User: The target is a superoxide dismutase family protein from Streptomyces.

Target sequence: MAGMSDKAMGDPSATPAYKMSGATVVKGTFTVLDTRPPGMDDVKGNAWLAQGPEGTTVTVSLTGLKPGHVYMAHLHAQHCSDGNGGSHFQFDKGGAAKPPNEIHLMFTADKSGMGMTTVTNSRKTGKDALAVVVHPNEAQDNRIACADFDF

Starting minibinder sequence: GGSDEEEDRLWEEFLRLNAELSRIVLDARARGDPDSPRLRRIKRRMRRFLARYLRETGDEQLHRQMVFYVEIVLR

The predicted pose of the binder on its target:
Amino acid sequence: MAGMSDKAMGDPSATPAYKMSGATVVKGTFTVLDTRPPGMDDVKGNAWLAQGPEGTTVTVSLTGLKPGHVYMAHLHAQHCSDGNGGSHFQFDKGGAAKPPNEIHLMFTADKSGMGMTTVTNSRKTGKDALAVVVHPNEAQDNRIACADFDF
Amino acid sequence: GGSDEEEDRLWEEFLRLNAELSRIVLDARARGDPDSPRLRRIKRRMRRFLARYLRETGDEQLHRQMVFYVEIVLR
């Protein structure tokens, strides 16, 4: 499947989810979480999840990040209000805690503190991937922000 | 099983090494020292890890993803 090439954790130049024709697209807006590191009160942004015949495409776009730092995002199985998104969404529950069984995104914030990336997966999440959570790459328990998808 | 647990441990090791790489890259940029010994050492550790990962798991697709991710950190 085309989405499972050498860019499974994201490509900032890929066609973003909100531009996918023929797909059903849902959106979520990031709000900061109480587990965020100090100095990250102004993080904000959006996530999009598109599903169609070719599978799932997810885009995250955030501002207020620390320039040059690396962040991860994951699809989560709970709403943001439920344990800050709870556990990662898995296509096969109880399976591998990495792609392609989970959807992971990884990206670097630019000099202005903006970060964006897009990832694809050949499988459809349905309505079971309820949220997206962002954290620093080096501090995975410091969940910065979460976005509920508006199914 | 045990193979899934080993791959999860290797994935976690990748994430730790890449986080350390990113911190060292940021430090090197802040100092204007793109040739720092710390940066050379962490790059070497990552190269050895990636080779080991491919050798031990045979997972060419995830290996390519790891390489791509390291390239993002090094940009």

Model: The complex structures and the binding effects judged from them are all computed, not measured.

User: Is Ala19Ser predicted to make this a better or a worse binder?

Model: Neither; it stays comparable. In binder helix 1, Ala19 rests against target Glu138, whereas serine hydrogen-bonds to the backbone of target Asn137 and Glu138. Those bonds may only repay the cost of taking the hydroxyl out of water. The starting design remains the baseline.

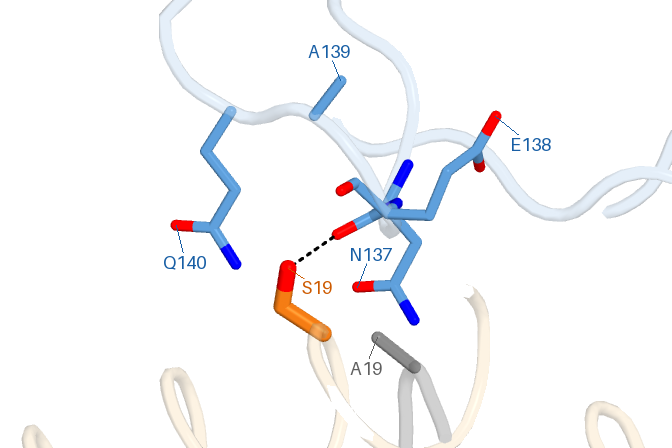
Ala19Ser, with the old side chain in gray, the new one in orange, and target residues Asn137 to Gln140 in blue. These views use one predicted model apiece and draw its polar contacts as dashes; the text counts only contacts that most of the models share.

User: Pick the word for the expected binding of Leu62Glu/Gln65Arg: stronger or weaker?

Model: Much weaker. In binder helix 3, Leu62 lies against target Lys98 and Gln65 against target Ala8. With both replaced by charged residues, the binder has no reliable placement, and neither replacement can be blamed individually.

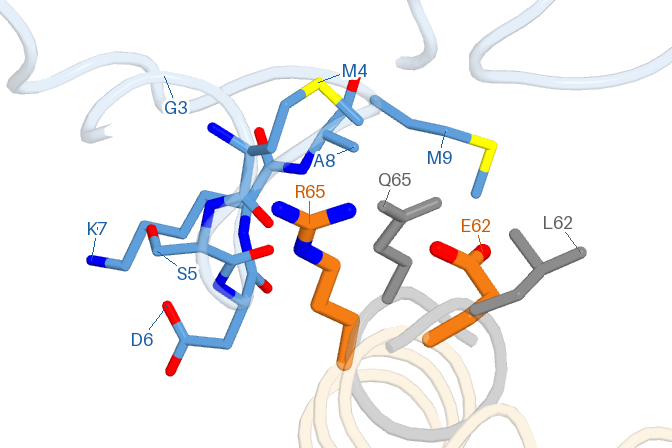
Leu62Glu/Gln65Arg laid onto the baseline pose, beside target residues Gly3 to Met9.

User: Does Leu62Ile represent an improvement in predicted binding?

Model: No; it is neither better nor worse. Binder residue 62 trades target Lys98 for target Met4, and binder Arg64 gains a salt bridge with target Asp6. A similar hydrophobic side chain seems tolerated, but the baseline stays.

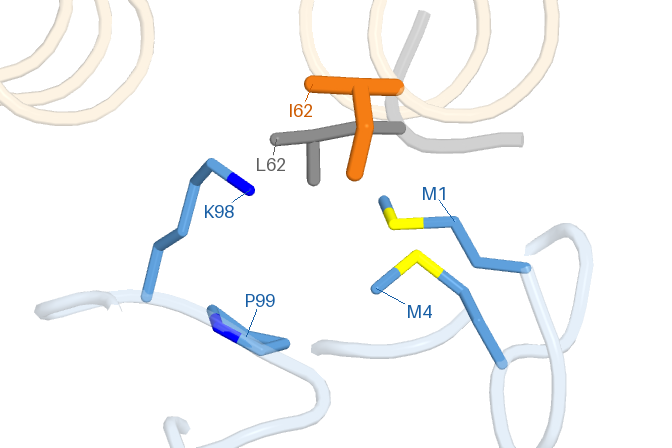
Leu62Ile with target Met1, Met4, Lys98 and Pro99.

User: Where does the Ser22Lys variant land relative to the baseline?

Model: Far below it in the predictions. Ser22, in binder helix 1, only grazes target Val70, yet the lysine variant finds no dependable binding position. There may be too little room for a long, charged side chain.

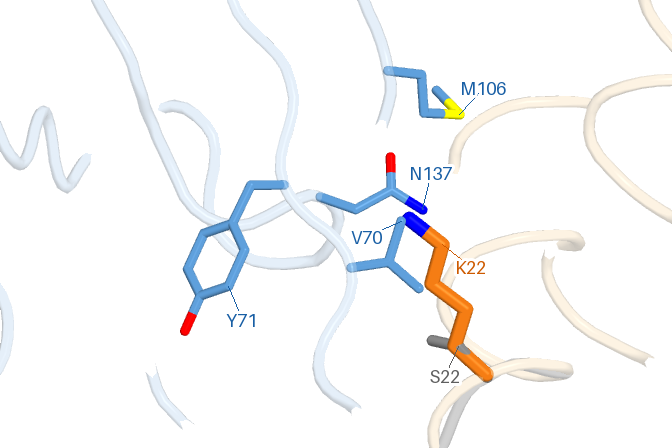
Ser22Lys laid onto the baseline pose, with target Val70, Tyr71, Met106 and Asn137.

User: Is Ala19Asn modelled as a tighter or a looser binder than the baseline?

Model: Looser. Binder residue 19 sits against target Glu138 either way, so the contacts do not explain the drop. Since serine is tolerated, asparagine may simply be too large.

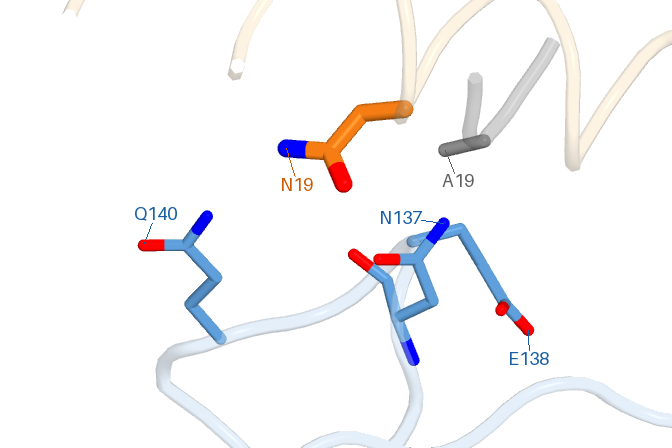
Ala19Asn with target Asn137, Glu138 and Gln140.

User: Does Ile72Glu give a better or a worse predicted binder?

Model: A better one, and it becomes the baseline. Both side chains, on binder helix 3, only brush target Thr108, so the contacts leave the gain unexplained. A carboxylate may suit this apparently peripheral spot better than a hydrophobic group.

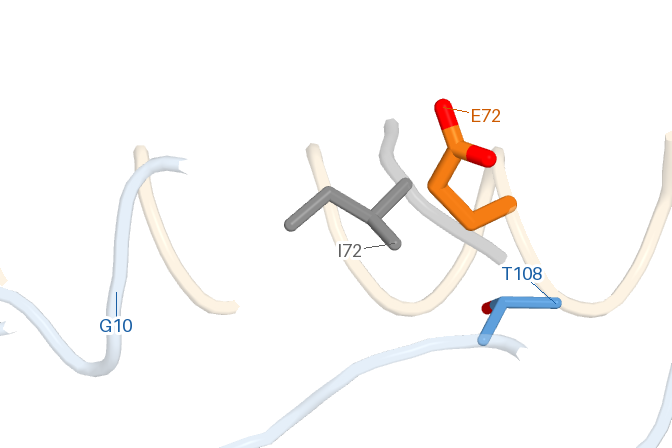
Ile72Glu with target Gly10 and Thr108.

User: With Ser36Asp added, is binding expected to be stronger or weaker?

Model: Neither; about equal, and it is not kept. This binder loop position makes no lasting target contact with either side chain. Elsewhere, binder Asp8, Phe14 and Arg29 gain interactions while binder Asp59, Gln65 and Tyr69 lose some, perhaps cancelling out.

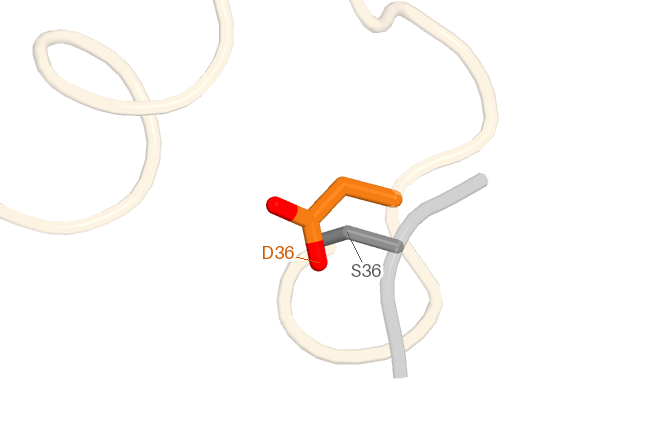
Ser36Asp, with no target residue near enough to be drawn.

User: On the baseline carrying Glu72, does Ser22Lys improve predicted binding?

Model: No, it is a large regression. Here binder Ser22 hydrogen-bonds to target Asn137 and nestles against target Glu138. Lysine again leaves the binder without a credible placement, which suggests a snug site suited to a small polar group.

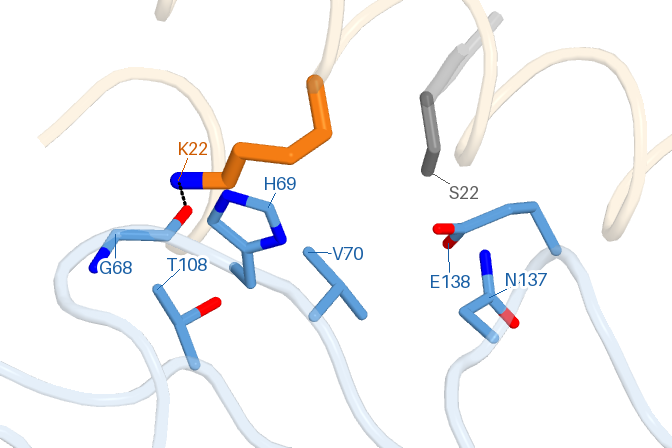
Ser22Lys with target residues including His69, Val70, Asn137 and Glu138.

User: Where does Gln65Arg by itself land relative to the baseline?

Model: Far below it, as modelled. Binder Gln65 fits against target Ala8, whereas arginine only skims target Gly10 and Asp11. Binder Leu15 also loses its packing with target Met72, and binder Asp59 with target Lys7. The longer side chain seems to disturb the fit well beyond its own site.

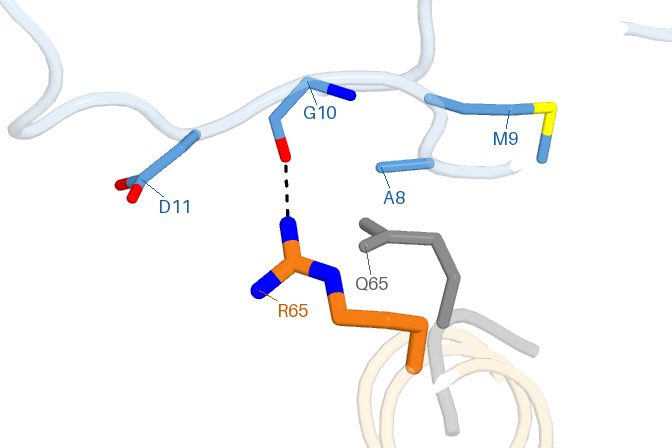
Gln65Arg with target Ala8, Met9, Gly10 and Asp11.

User: Is Asp59Met/Gln65Arg predicted to bind more tightly or more loosely?

Model: Much more loosely. Asp59, in a binder loop, forms a salt bridge with target Lys7, while neutral methionine finds no stable partner. Binder Arg65 hydrogen-bonds to the backbone of target Gly10 and leans on target Asp11, but the whole binder shifts, exchanging several other contacts. Every variant containing Arg65 has fared badly, so the cost of losing Asp59 is unclear.

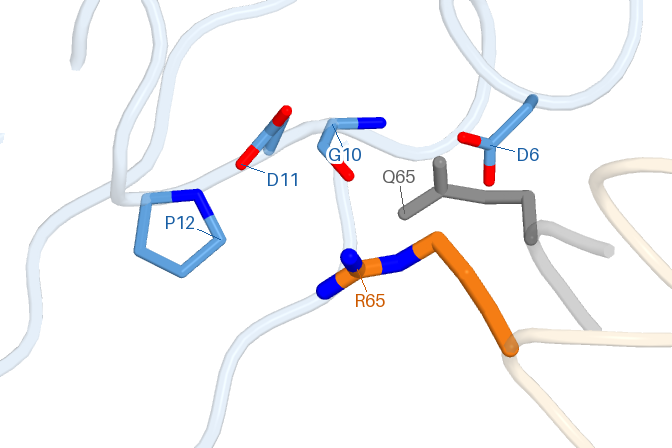
Gln65Arg with the old binder laid onto the new pose, beside target Asp6, Gly10, Asp11 and Pro12.

User: Would Leu26Glu make a better or a worse binder in the predictions?

Model: A far worse one. Leu26, in binder helix 1, lies against target His69 and Glu138, and with glutamate no convincing complex emerges. Plausibly it both removes nonpolar packing and brings a negative charge near target Glu138.

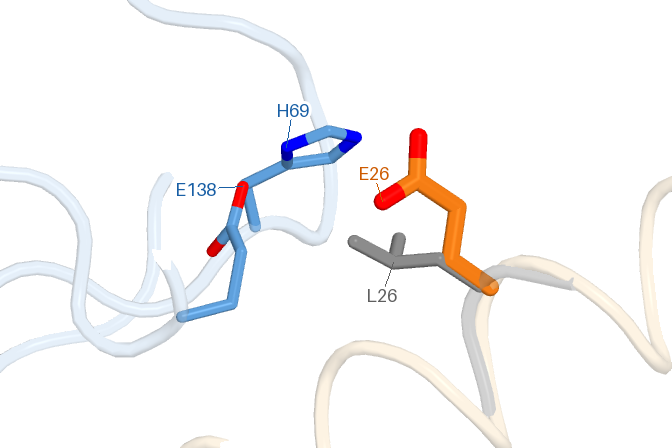
Leu26Glu laid onto the baseline pose, with target His69 and Glu138.

User: Which word fits the computed binding of Asp8Phe: stronger or weaker?

Model: Weaker, by a wide margin. Asp8, in binder helix 1, touches Ala96 and hydrogen-bonds to the backbone of Ala97 in a target loop. The variant cannot be placed reliably, perhaps because the ring adds bulk and cannot make that bond.

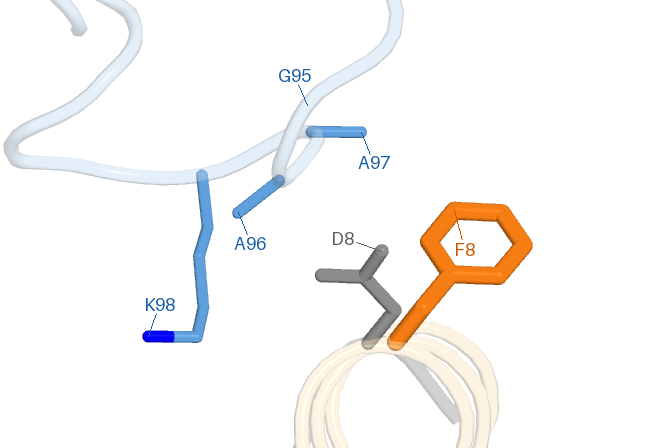
Asp8Phe laid onto the baseline pose, with target Gly95, Ala96, Ala97 and Lys98.

User: Is Gln61Arg an improvement in expected binding?

Model: No, a regression. Gln61, in binder helix 3, hydrogen-bonds to the backbone of target Met4, while arginine merely rests against that residue. Binder Leu62 gains contact with target Lys98, but binder Asp59 loses its salt bridge to target Lys7, and binder Tyr69 its bond to the backbone of target Gly10. A positive charge may be unwelcome so near that Lys7.

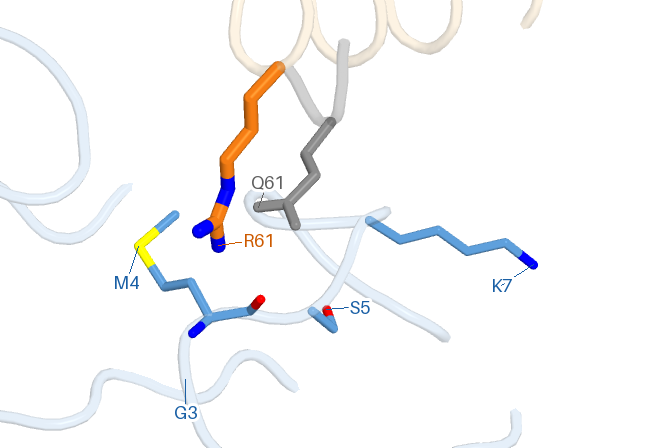
Gln61Arg with target Gly3, Met4, Ser5 and Lys7.

User: Where does Glu7Asp/Tyr69Phe stand against the baseline?

Model: Above it in the predictions, and both replacements carry forward. In binder helix 1, the shorter Asp7 gives up Glu7's salt bridge with target Lys98. In binder helix 3, Phe69 loses tyrosine's hydrogen bonds to the backbone of target Met9, Gly10 and Met106, but still contacts both methionines and adds target Met72 and Asn137. Binder Phe68 and Glu72 also settle against target Met106. Broader hydrophobic packing may outweigh the lost polar bonds, although neither replacement is tested alone.

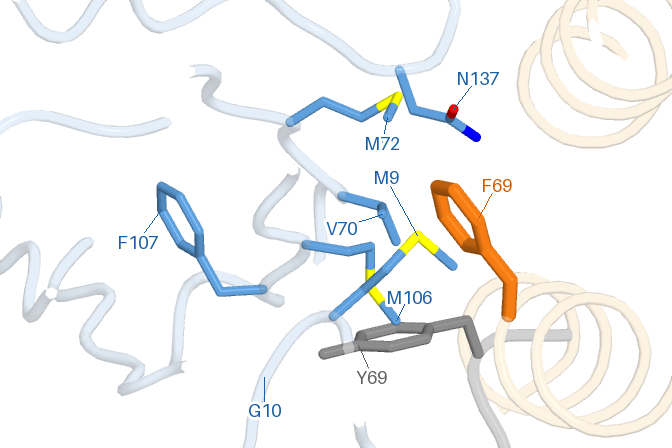
Tyr69Phe with target residues including Met9, Val70, Met72, Met106 and Asn137.

User: Relative to this baseline, is Leu26Ala modelled as tighter or looser?

Model: Far looser. Trimming binder Leu26 removes the bulk that meets target His69 and Glu138, and no trustworthy arrangement remains. Since uncharged alanine fares badly just as glutamate does, the leucine's packing itself probably matters.

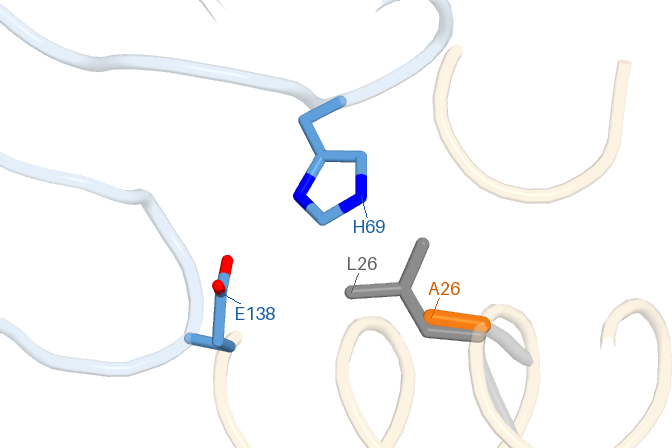
Leu26Ala laid onto the baseline pose, with target His69 and Glu138.

User: Is Gln61Arg/Glu72Arg expected to be a better or a worse binder?

Model: A much worse binder. Binder Gln61 has no persistent contact in this baseline, and Arg61 reaches target Met4. Binder residue 72 stays against target Met106, but binder Phe68 loses its hold there. These modest changes hardly explain so large a drop. Added positive charge may contribute, though the share of each arginine is unknown.

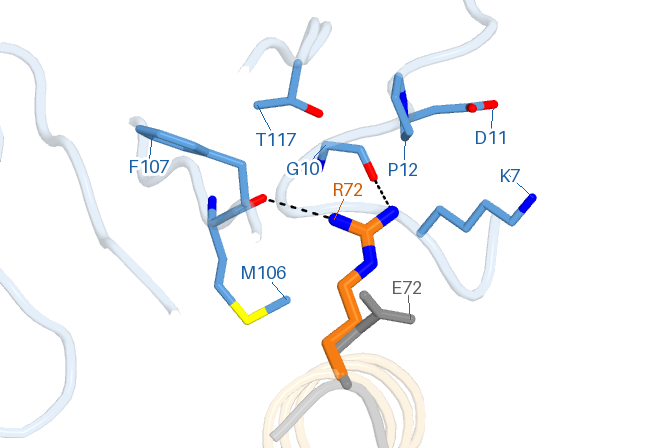
Glu72Arg with target residues including Gly10, Asp11 and Met106.

User: For Gln61Glu, is predicted binding stronger or weaker?

Model: Stronger, and this variant becomes the baseline. Where glutamine has no regular partner, binder Glu61 hydrogen-bonds to target Ser5 and lies against both it and target Lys7. Binder Gln65 also gains contact with that lysine. A negative charge probably suits this neighborhood, which would fit arginine's poor showing at the same position.

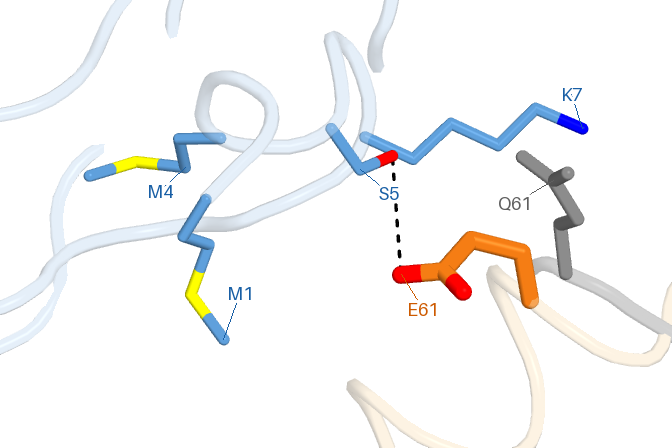
Gln61Glu with target Met1, Met4, Ser5 and Lys7.

User: Does Leu26Gln/Phe69Gln represent an improvement in computed binding?

Model: No, a regression. Binder Gln26 stays against target His69 and hydrogen-bonds to it, but loses target Glu138. Binder Gln69 bonds to the backbone of target Met9 and Gly10 and still touches target Met9 and Met106, while losing target Val70, Met72 and Asn137. Other contacts rearrange too. The new hydrogen bonds apparently fail to repay the lost packing, though the two replacements cannot be separated.

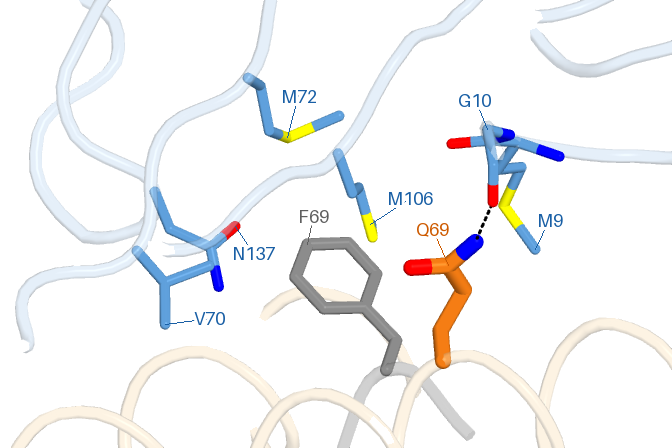
Phe69Gln with target Met9, Gly10, Val70, Met72, Met106 and Asn137.

User: Which design comes out best overall?

Model: The one carrying Glu7Asp/Gln61Glu/Tyr69Phe/Ile72Glu. It is predicted to bind far better than the starting design, and its interface is modelled with confidence.

Final sequence: GGSDEEDDRLWEEFLRLNAELSRIVLDARARGDPDSPRLRRIKRRMRRFLARYLRETGDEELHRQMVFFVEEVLR

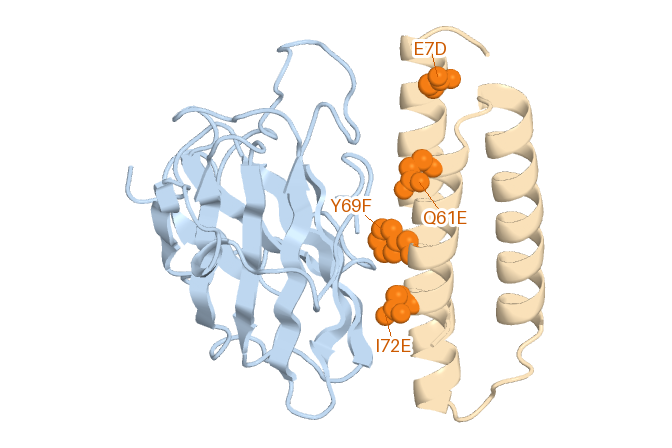
The whole final complex, with the target in pale blue, the binder in pale orange, and side chains that differ from the start as orange spheres.

User: What does this target want from a binder?

Model: The predictions favor a hydrophobic center supplied by binder helices 1 and 3. Binder Phe69 covers target Met9, Val70, Met72 and Met106, supported by binder Leu15, Phe68 and Val73. Binder Trp11 meets target Met9, Lys98, Pro99 and His104, although it and those supporting residues are never replaced. Binder position 26 favors leucine's nonpolar bulk against target His69 and Glu138.

Near target Asn137 and Glu138, small side chains fare best: alanine or serine at binder position 19, and serine at 22. Around the center, the predictions favor acidic and polar binder residues: Asp8 by target Ala96, Asp59 and Glu61 by target Lys7, Gln65 against target Ala8, and Glu72, which in the final design hydrogen-bonds to target Thr108.

On the binder, they disfavor lysine at 22, arginine at 61 or 65, phenylalanine at 8, asparagine at 19, and alanine or glutamate at 26. Arginine at 72 is suspect but appears only in combination. Extra hydrogen bonds alone bring no assured predicted gain, especially when packing is given up to make them.